# Editing a minibinder against a DUF1176 domain-containing protein

How can a small helical protein grip a surface where aromatic rings, small polar side chains and charges lie close together? It must cover the nonpolar parts without leaving buried polar groups unpaired. That is the problem posed by this DUF1176 domain-containing protein from Parvularculaceae.

Target sequence, possibly a single domain: MILALLAAASAAAASPSGWHCRNQVEIWCDGSKGCRTAPAGQSTPLDIWADRSSYSVCAYTGCWQGKARVRRIGERHLWAGKNAPFSTAPDKEEMRSDVTLLIFESDGVGFVRAGGLATPLLCERADRPF

Starting binder, 72 residues: MSELVKTAKKIKTEEEMVGYIEYIADKYFKNLDKGLVSEEDKKALKEALKILIKKFPKHKSLFYFMISELEK

In silico complex, binder last:
């Protein structure tokens, strides 16, 4: 009994302070052409990591990433990155984007705006392993 | 040794790396959920991406993401 309690306490040392988000669907919006969606199996997979001071929004061809201090607004967490280059086309001004990442603590639902992305996310607390 | 790995070993510039990434994204990664990528090709792609992590560490977020997609 006591040994099991001590082991349980040790295993609960620290919760992750970061986030890992993935998408199941994809929504793109262009203000002049409207929005389109792609369902699961047809959407571009995204890999998103964020911690207290940084974000990374990756697709297969590159990433928008940078520094931004997370803002806590009630149960919401907000990263607002400014004019981030796209990592594999850093010289292309048209590939630069503001990045908005919003995550709700209570259910892990999130949203990302980067480039044309306007995509909902499922997020979990996790620290980046690399 | 797979041509995928041989090509990754020869990459020296960011421009070459970007071209390679665009090629494998189009040919392999967009077809992963369709079952069109053999286990042999997945293994070669993982090895190639690990080479790229060493050569271009500032792009590791992209390469680790691609590796994770090969491992589901």
């Amino acid at each position: 009994m006591i040994l099991a309690l001590l082991a349980a306490a040790s295993a609960a040392a620290a919760s992750p302070s970061g986030w890992h988000c993935r998408n199941q669907v994809e929504i793109w919006c262009d203000g002049s052409k409207g929005c389109r969606t792609a369902p699961a199996g047809q959407s571009t997979p995204l890999d998103i990591w964020a911690d207290r001071s940084s974000y990374s929004v990756c697709a297969y061809t590159g990433c928008w990433q940078g520094k931004a201090r997370v803002r806590r607004i009630g149960e919401r967490h907000l990263w607002a990155g400014k004019n981030a280059p796209f990592s594999t086309a850093p010289d292309k001004e048209e590939m630069r984007s503001d990045v908005t990442l919003l995550i709700f603590e209570s259910d892990g639902v999130g949203f990302v705006r980067a480039g044309g992305l306007a995509t909902p996310l499922l997020c979990e607390r996790a620290d980046r392993p690399f | 040794m797979s041509e995928l790995v041989k090509t990754a070993k020869k990459i020296k510039t960011e421009e070459e790396m970007v071209g390679y990434i665009e090629y494998i994204a189009d040919k392999y990664f967009k077809n992963l959920d369709k079952g069109l990528v053999s286990e042999e090709d997945k293994k070669a792609l993982k090895e190639a991406l690990k080479i790229l992590i060493k050569k271009f560490p500032k792009h590791k977020s992209l390469f680790y993401f691609m590796i994770s997609e090969l491992e589901k």

The target's site combines strand residues, including R22, D47 and C58, with loop residues, including Y60, T88 and F130. Each mutant makes its edits in the current lead, the best binder so far, and is compared with it. All structures and outcomes here are computed predictions, untested by experiment.

## F65W+E69N

Problem: In helix 4, binder F65 rests against target P45, L46, D47, C58, A59 and Y60. Binder E69 forms a salt bridge with target R22, hydrogen-bonds to Y60 and touches P45. What verdict would you give F65W+E69N for binding?

Solution: Unfavourable; predicted binding falls sharply, and the starting design remains the lead. No reliable complex emerges. Tryptophan may be too bulky, and neutral asparagine cannot form a salt bridge, but either edit could be responsible.

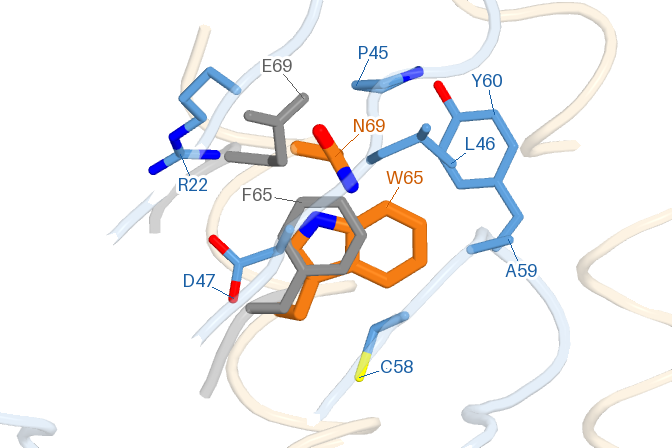
F65W+E69N beside target R22, P45, C58 and Y60, with old side chains gray, new ones orange and target residues blue. Only one of the repeated predictions is pictured each time, with dashes for its possible hydrogen bonds; the description keeps to bonds found in a majority of the models.

## S61T+L62N

Problem: In helix 4, binder S61 hydrogen-bonds to target R128, while binder L62 lies against target Y60, T61 and G62. What's the verdict on S61T+L62N?

Solution: Favourable: predicted binding improves, and this becomes the current lead. Binder T61 keeps the hydrogen bond and adds contact with target C58 and F130. Binder N62 hydrogen-bonds to the backbone of target Y60 and G62 and touches C63. Elsewhere, binder I21 meets target T61, and binder M66 meets target Y60. The added methyl group or the backbone pairing could explain the gain.

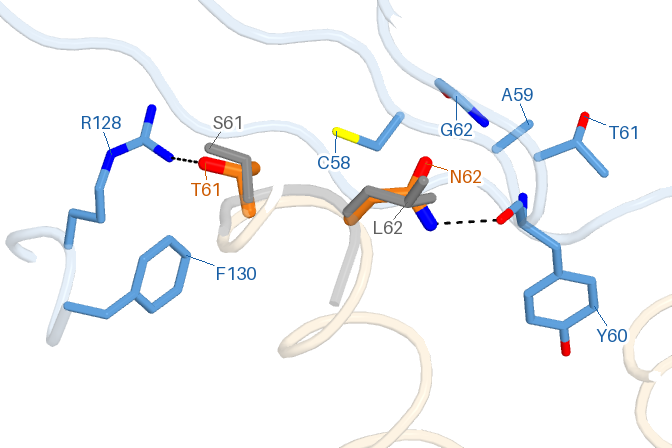
S61T+L62N near target C58, Y60, G62, R128 and F130.

## F29L+E69P

Problem: Binder F29 in helix 2 touches target Y60, and binder E69 engages both Y60 and R22. Does F29L+E69P weaken the interaction?

Solution: Yes, it is predicted to weaken greatly, so the lead stands. The binder finds no dependable placement. Proline removes the charge and may distort helix 4, while leucine removes an aromatic partner for target Y60.

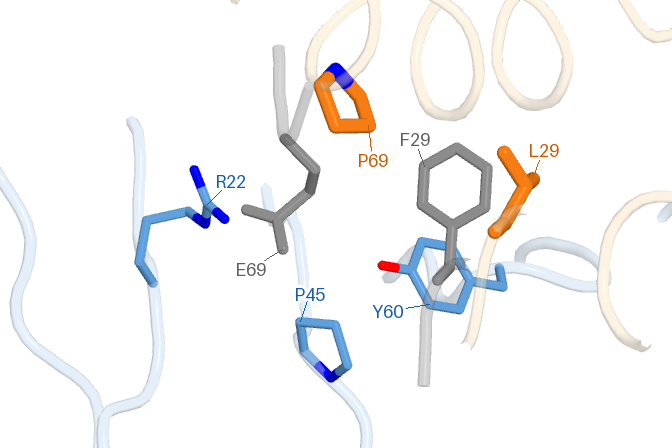
F29L+E69P near target R22, P45 and Y60.

## A25N+T61P

Problem: Binder A25 in helix 2 only grazes target Y60 and T61. Binder T61 touches target C58 and F130 and hydrogen-bonds to R128. Does A25N+T61P compromise recognition?

Solution: No, predicted recognition improves, and both edits enter the lead. Binder N25 reaches target T61, and binder P61 sits against target S56 and F130, giving up the R128 bond. The backbone of binder K58 now hydrogen-bonds to target Q65, and binder Y64 touches target P129. Proline may stabilise the start of helix 4, though the longer side chain at 25 could also contribute.

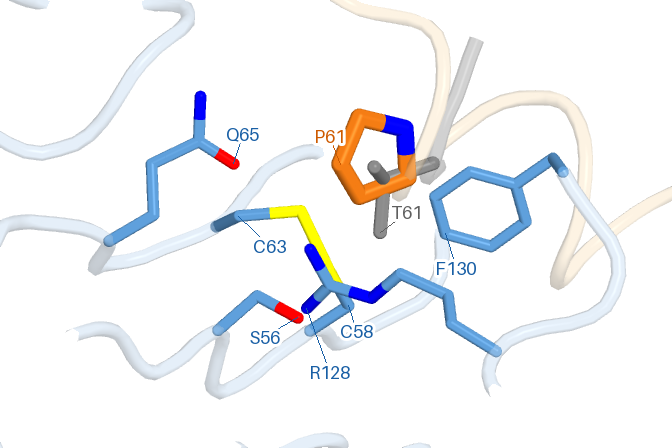
T61P near target S56, C58, Q65, R128 and F130.

## V18S+P61I

Problem: Binder V18 in helix 2 touches target T88, and binder P61 touches target S56 and F130. How would you judge V18S+P61I?

Solution: Unfavourable; predicted binding drops steeply, and the lead is unchanged. Binder S18 adds a hydrogen bond to the backbone of target T88, which binder M17 also touches. Binder I61 meets target C58 and F130, but the links to target Q65 and P129 vanish. The new bond apparently cannot offset losing valine's nonpolar surface, proline's rigidity, or both.

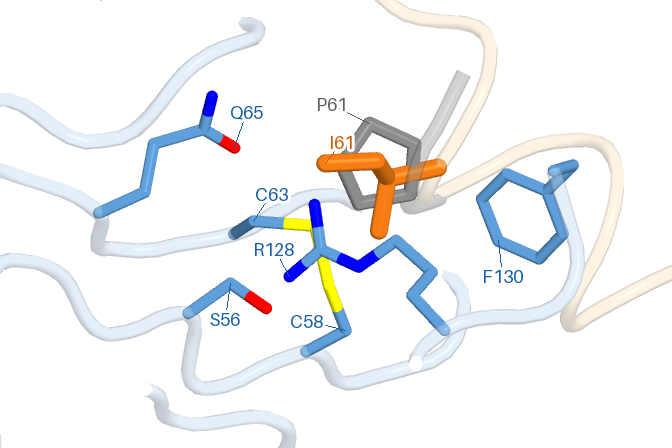
P61I near target S56, C58, Q65 and F130.

## Y20F+M66L

Problem: Binder Y20 in helix 2 has no lasting target contact, while binder M66 in helix 4 leans on target Y60. What's the verdict on Y20F+M66L?

Solution: Favourable: modelled binding strengthens, making this the current lead. Binder F20 still has no steady partner, and binder L66 still touches target Y60, so the contacts do not explain the gain. Leucine, less flexible than methionine, may settle against the ring more readily.

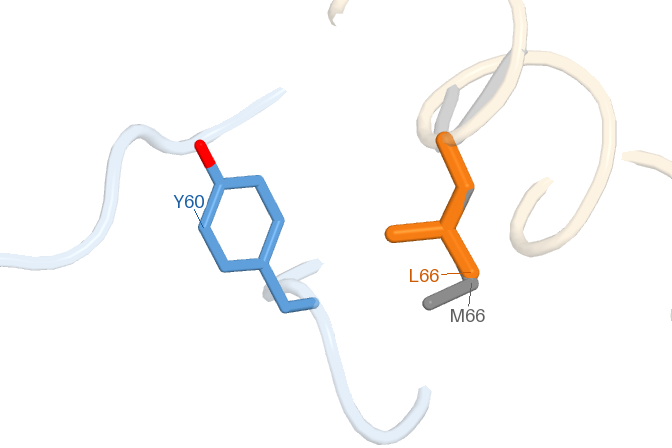
M66L beside target Y60.

## E14K+L66M

Problem: Binder E14 in helix 2 makes no steady contact, and binder L66 touches target Y60. Does E14K+L66M loosen the interaction?

Solution: Yes, the predicted interaction weakens, so neither edit is kept. Binder K14 reaches target P90, binder M66 still touches target Y60, and binder H59 gains a hydrogen bond to the backbone of target S87. The decline fits a preference for leucine at 66, although the charge reversal may also matter.

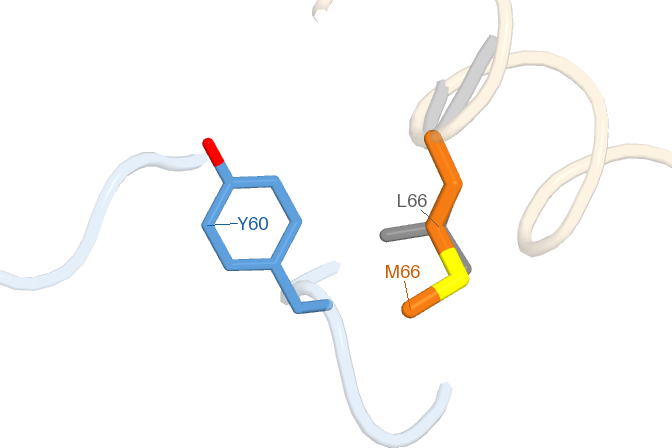
L66M beside target Y60.

## V18H+H59F

Problem: Binder V18 and loop residue H59 touch target T88 and S87, respectively. Does V18H+H59F compromise recognition?

Solution: Yes, predicted recognition suffers badly, and the lead stays. Both new rings keep their partners. Binder N25 gains contact with target Y60, including a backbone hydrogen bond, and binder P61 touches target Q65, but binder I21 loses target T61. Added bulk may shift helix 2 along the target.

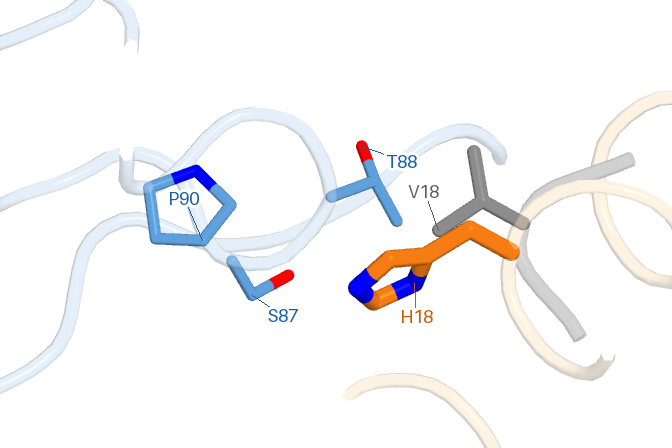
V18H near target S87, T88 and P90.

## V18H+L66M

Problem: Binder V18 sits against target T88, and binder L66 against target Y60. What verdict would you give V18H+L66M?

Solution: Unfavourable; computed binding goes far down, and both edits are dropped. Binder H18 touches target T88 and hydrogen-bonds to its backbone, but binder M66 only brushes target Y60, and binder I21 again loses target T61. The fall exceeds that of E14K+L66M, suggesting that histidine fits poorly at 18.

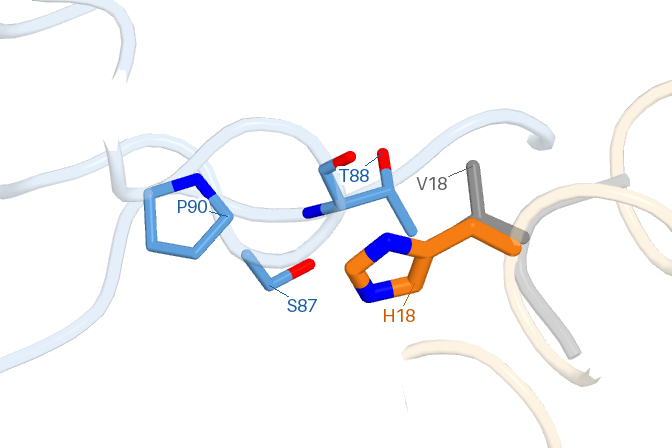
V18H beside target S87, T88 and P90.

## H59S+L66I

Problem: Binder H59 contacts target S87, and binder L66 contacts target Y60. What's the verdict on H59S+L66I?

Solution: Unfavourable, with much weaker predicted binding; the lead holds. Binder S59 scarcely reaches target S87, while binder I66 still meets target Y60. Serine may be too short, and isoleucine, branched close to the backbone, may suit the helix less well than leucine.

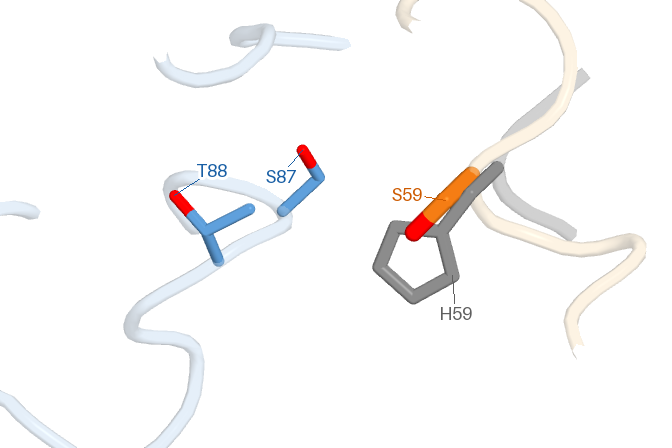
H59S near target S87 and T88.

## V18Q+Y64F

Problem: Binder V18 touches target T88, and in the current lead binder Y64 in helix 4 touches target F130. Does V18Q+Y64F weaken the interaction?

Solution: Yes, it weakens the modelled interaction and is not adopted. Binder Q18 still meets target T88, and binder F64 touches both P129 and F130 on the target. The contacts offer no clear cause, but serine, histidine and glutamine at 18 have all accompanied declines, hinting at a nonpolar preference.

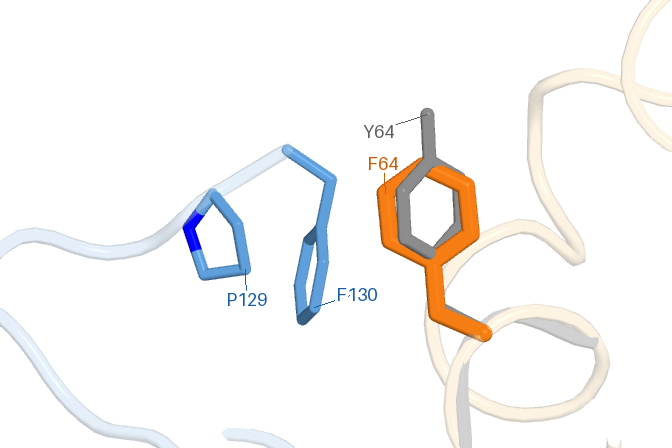
Y64F near target P129 and F130.

## H59F+L66Q

Problem: Binder H59 lies against target S87, and binder L66 against target Y60. Does H59F+L66Q impair recognition?

Solution: Yes, predicted recognition is severely impaired, leaving the lead in place. Binder F59 retains target S87, but binder Q66 hardly meets target Y60. Binder I21 and N25 both lose target T61, and N25 hydrogen-bonds to the target Y60 backbone as binder N62 lets go of it. Polar glutamine probably covers the ring poorly, though phenylalanine may share the blame.

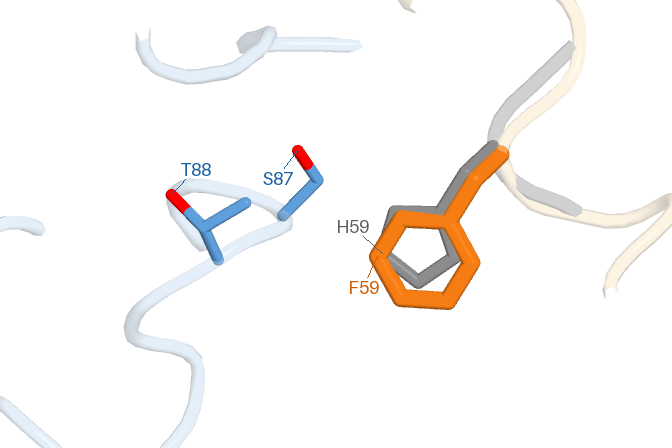
H59F near target S87 and T88.

## I21V+P61I

Problem: Binder I21 in helix 2 touches target T61, while binder P61 touches target S56 and F130. How would you rate I21V+P61I?

Solution: Unfavourable; predicted binding goes down, and the lead is retained. Binder V21 still reaches target T61, and binder I61 meets target R128 and F130. As in V18S+P61I, binder K58 loses its backbone bond to target Q65, suggesting that proline helps position the preceding loop.

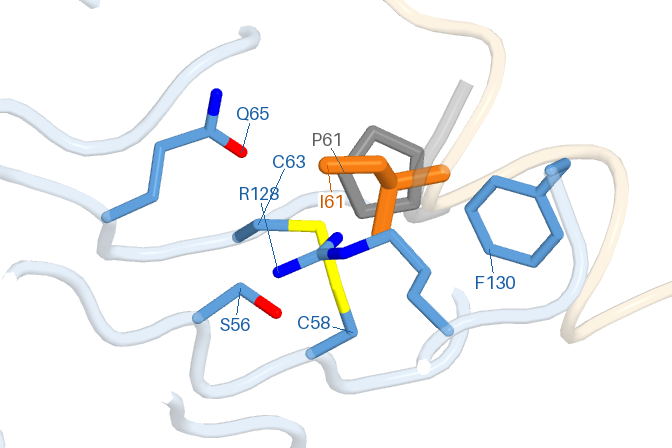
P61I near target S56, Q65, R128 and F130.

## T7I+K34A

Problem: Binder T7 in helix 1 has no regular target contact, and binder K34 in helix 2 just skims target G41. What's the verdict on T7I+K34A?

Solution: Neutral. Predicted binding is about the same, so the lead stays. Neither new residue holds a contact, and both positions probably lie too far out to matter much.

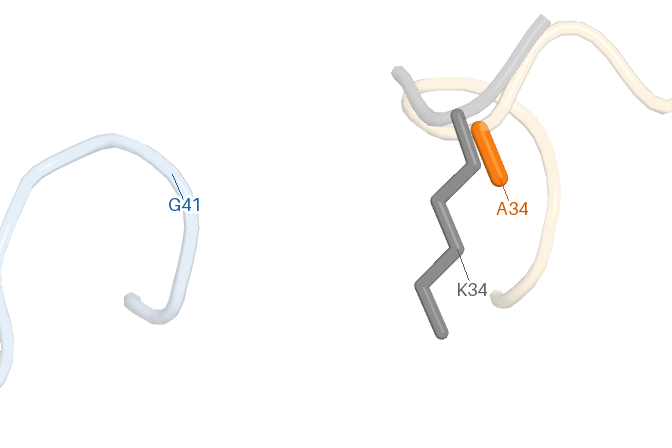
K34A near target G41.

## N62G+E69M

Problem: Binder N62 hydrogen-bonds to the backbone of target Y60 and G62 and touches C63. Binder E69 pairs with target R22 and Y60. Does N62G+E69M weaken the interaction?

Solution: Yes, the predicted weakening is large, and the edits are discarded. Binder G62 only grazes target C58 and C63. Binder M69 touches target P45 and Y60 without a salt bridge or hydrogen bond, and binder I21 loses target T61. Both the gap left by glycine and the missing charge are plausible causes.

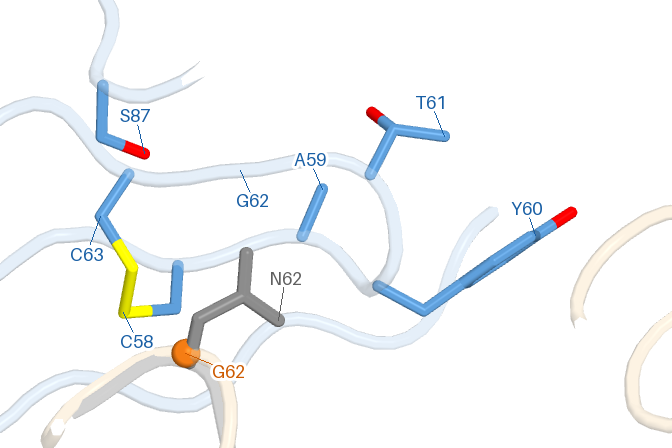
N62G near target C58, Y60, G62 and C63.

## K58I+F65W

Problem: Binder loop residue K58 bonds through its backbone to target Q65. Binder F65 nestles against target residues 45–47 and 58–60. Does K58I+F65W compromise recognition?

Solution: Yes, predicted recognition is heavily compromised, and the lead stands. No trustworthy binding arrangement appears, just as with F65W+E69N. The shared tryptophan is the likely suspect, perhaps overfilling the space, although it is never tried alone.

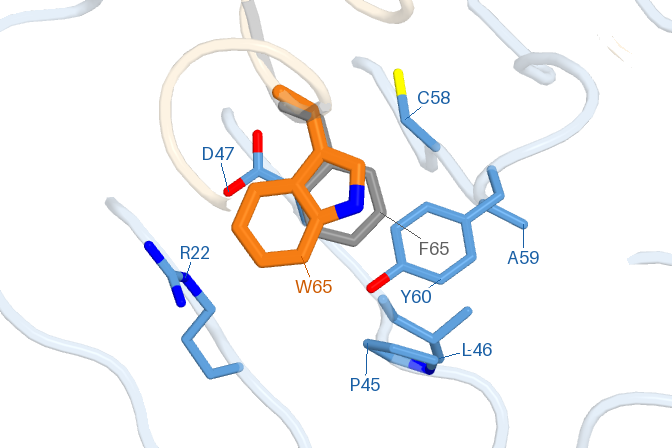
F65W near target P45, L46, D47, C58, A59 and Y60.

## F29Y+N62L

Problem: Binder F29 touches target Y60, and binder N62 hydrogen-bonds to the backbone of target Y60 and G62. What verdict would you give F29Y+N62L?

Solution: Neutral; predicted binding is roughly flat, and the lead is unchanged. Binder Y29 keeps the ring contact, and binder L62 lies against target Y60, T61 and G62. Nonpolar contact may substitute for the hydrogen bonds, unless tyrosine masks a loss. The earlier gain from S61T+L62N therefore cannot simply be credited to asparagine.

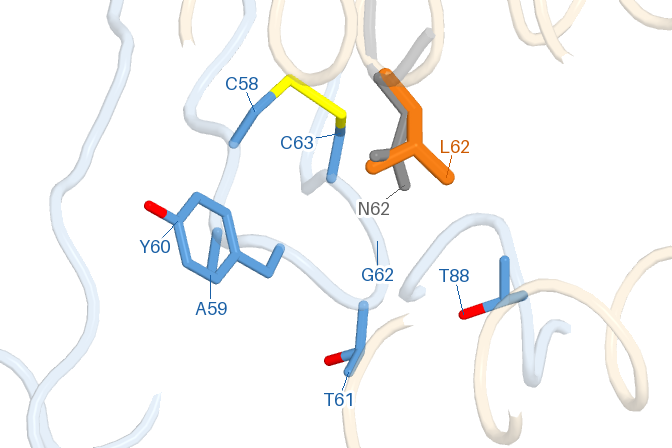
N62L near target Y60, T61, G62 and C63.

## F29M+E69R

Problem: Binder F29 and E69 both contact target Y60, and E69 also forms the salt bridge with target R22. What's the verdict on F29M+E69R?

Solution: Unfavourable, with far weaker predicted binding, so neither edit is kept. Both new residues touch target Y60, and binder R69 hydrogen-bonds to it, but the salt bridge is gone. Binder I21 and N25 lose target T61, with N25 bonding to the target Y60 backbone instead. Repulsion between the two arginines is a likely cause, possibly compounded by losing the ring at 29.

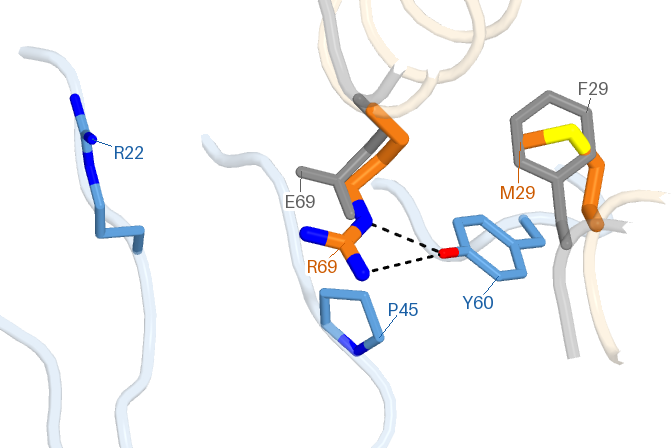
F29M+E69R near target R22, P45 and Y60.

## The final design

The best design overall is the Y20F+M66L mutant, which differs from the start by Y20F+A25N+S61P+L62N+M66L. Its interface is confidently modelled, and its predicted binding is far better than that of the start.

Final sequence: MSELVKTAKKIKTEEEMVGFIEYINDKYFKNLDKGLVSEEDKKALKEALKILIKKFPKHKPNFYFLISELEK

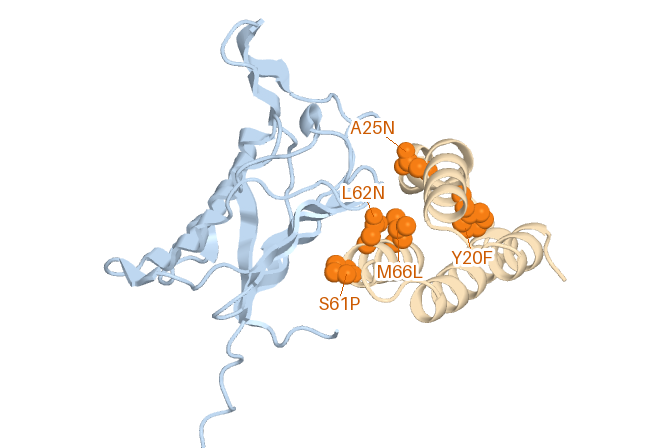
The final complex, with the target pale blue, the binder pale orange and side chains that differ from the start as orange spheres.

## What this target wants

Because edits come in pairs, each preference is an inference. The predictions favour an interface carried by binder helix 4, with phenylalanine at 65 against target residues 45–47 and 58–60, and glutamate at 69 pairing with target R22 and Y60. They also favour surrounding target Y60 with leucine at binder position 66 and an aromatic ring at 29.

Proline is preferred at binder position 61, beside target S56 and F130, where it may help binder K58 bond to target Q65. Binder K60 and Y64 also cover target F130. Binder position 62 appears to accept asparagine or leucine against the target's Y60–G62 stretch. Further along the site, the predictions favour compact, nonpolar binder V18 against target T88, binder H59 against target S87, and binder I21 and N25 against target T61.

They argue against tryptophan at binder position 65, loss of the negative charge at 69, glycine at 62, isoleucine at 61, polar residues at 18, serine or phenylalanine at 59, and methionine, isoleucine or glutamine at 66. Binder K72 remains close to the like-charged target R22, a possible liability that no mutant addresses.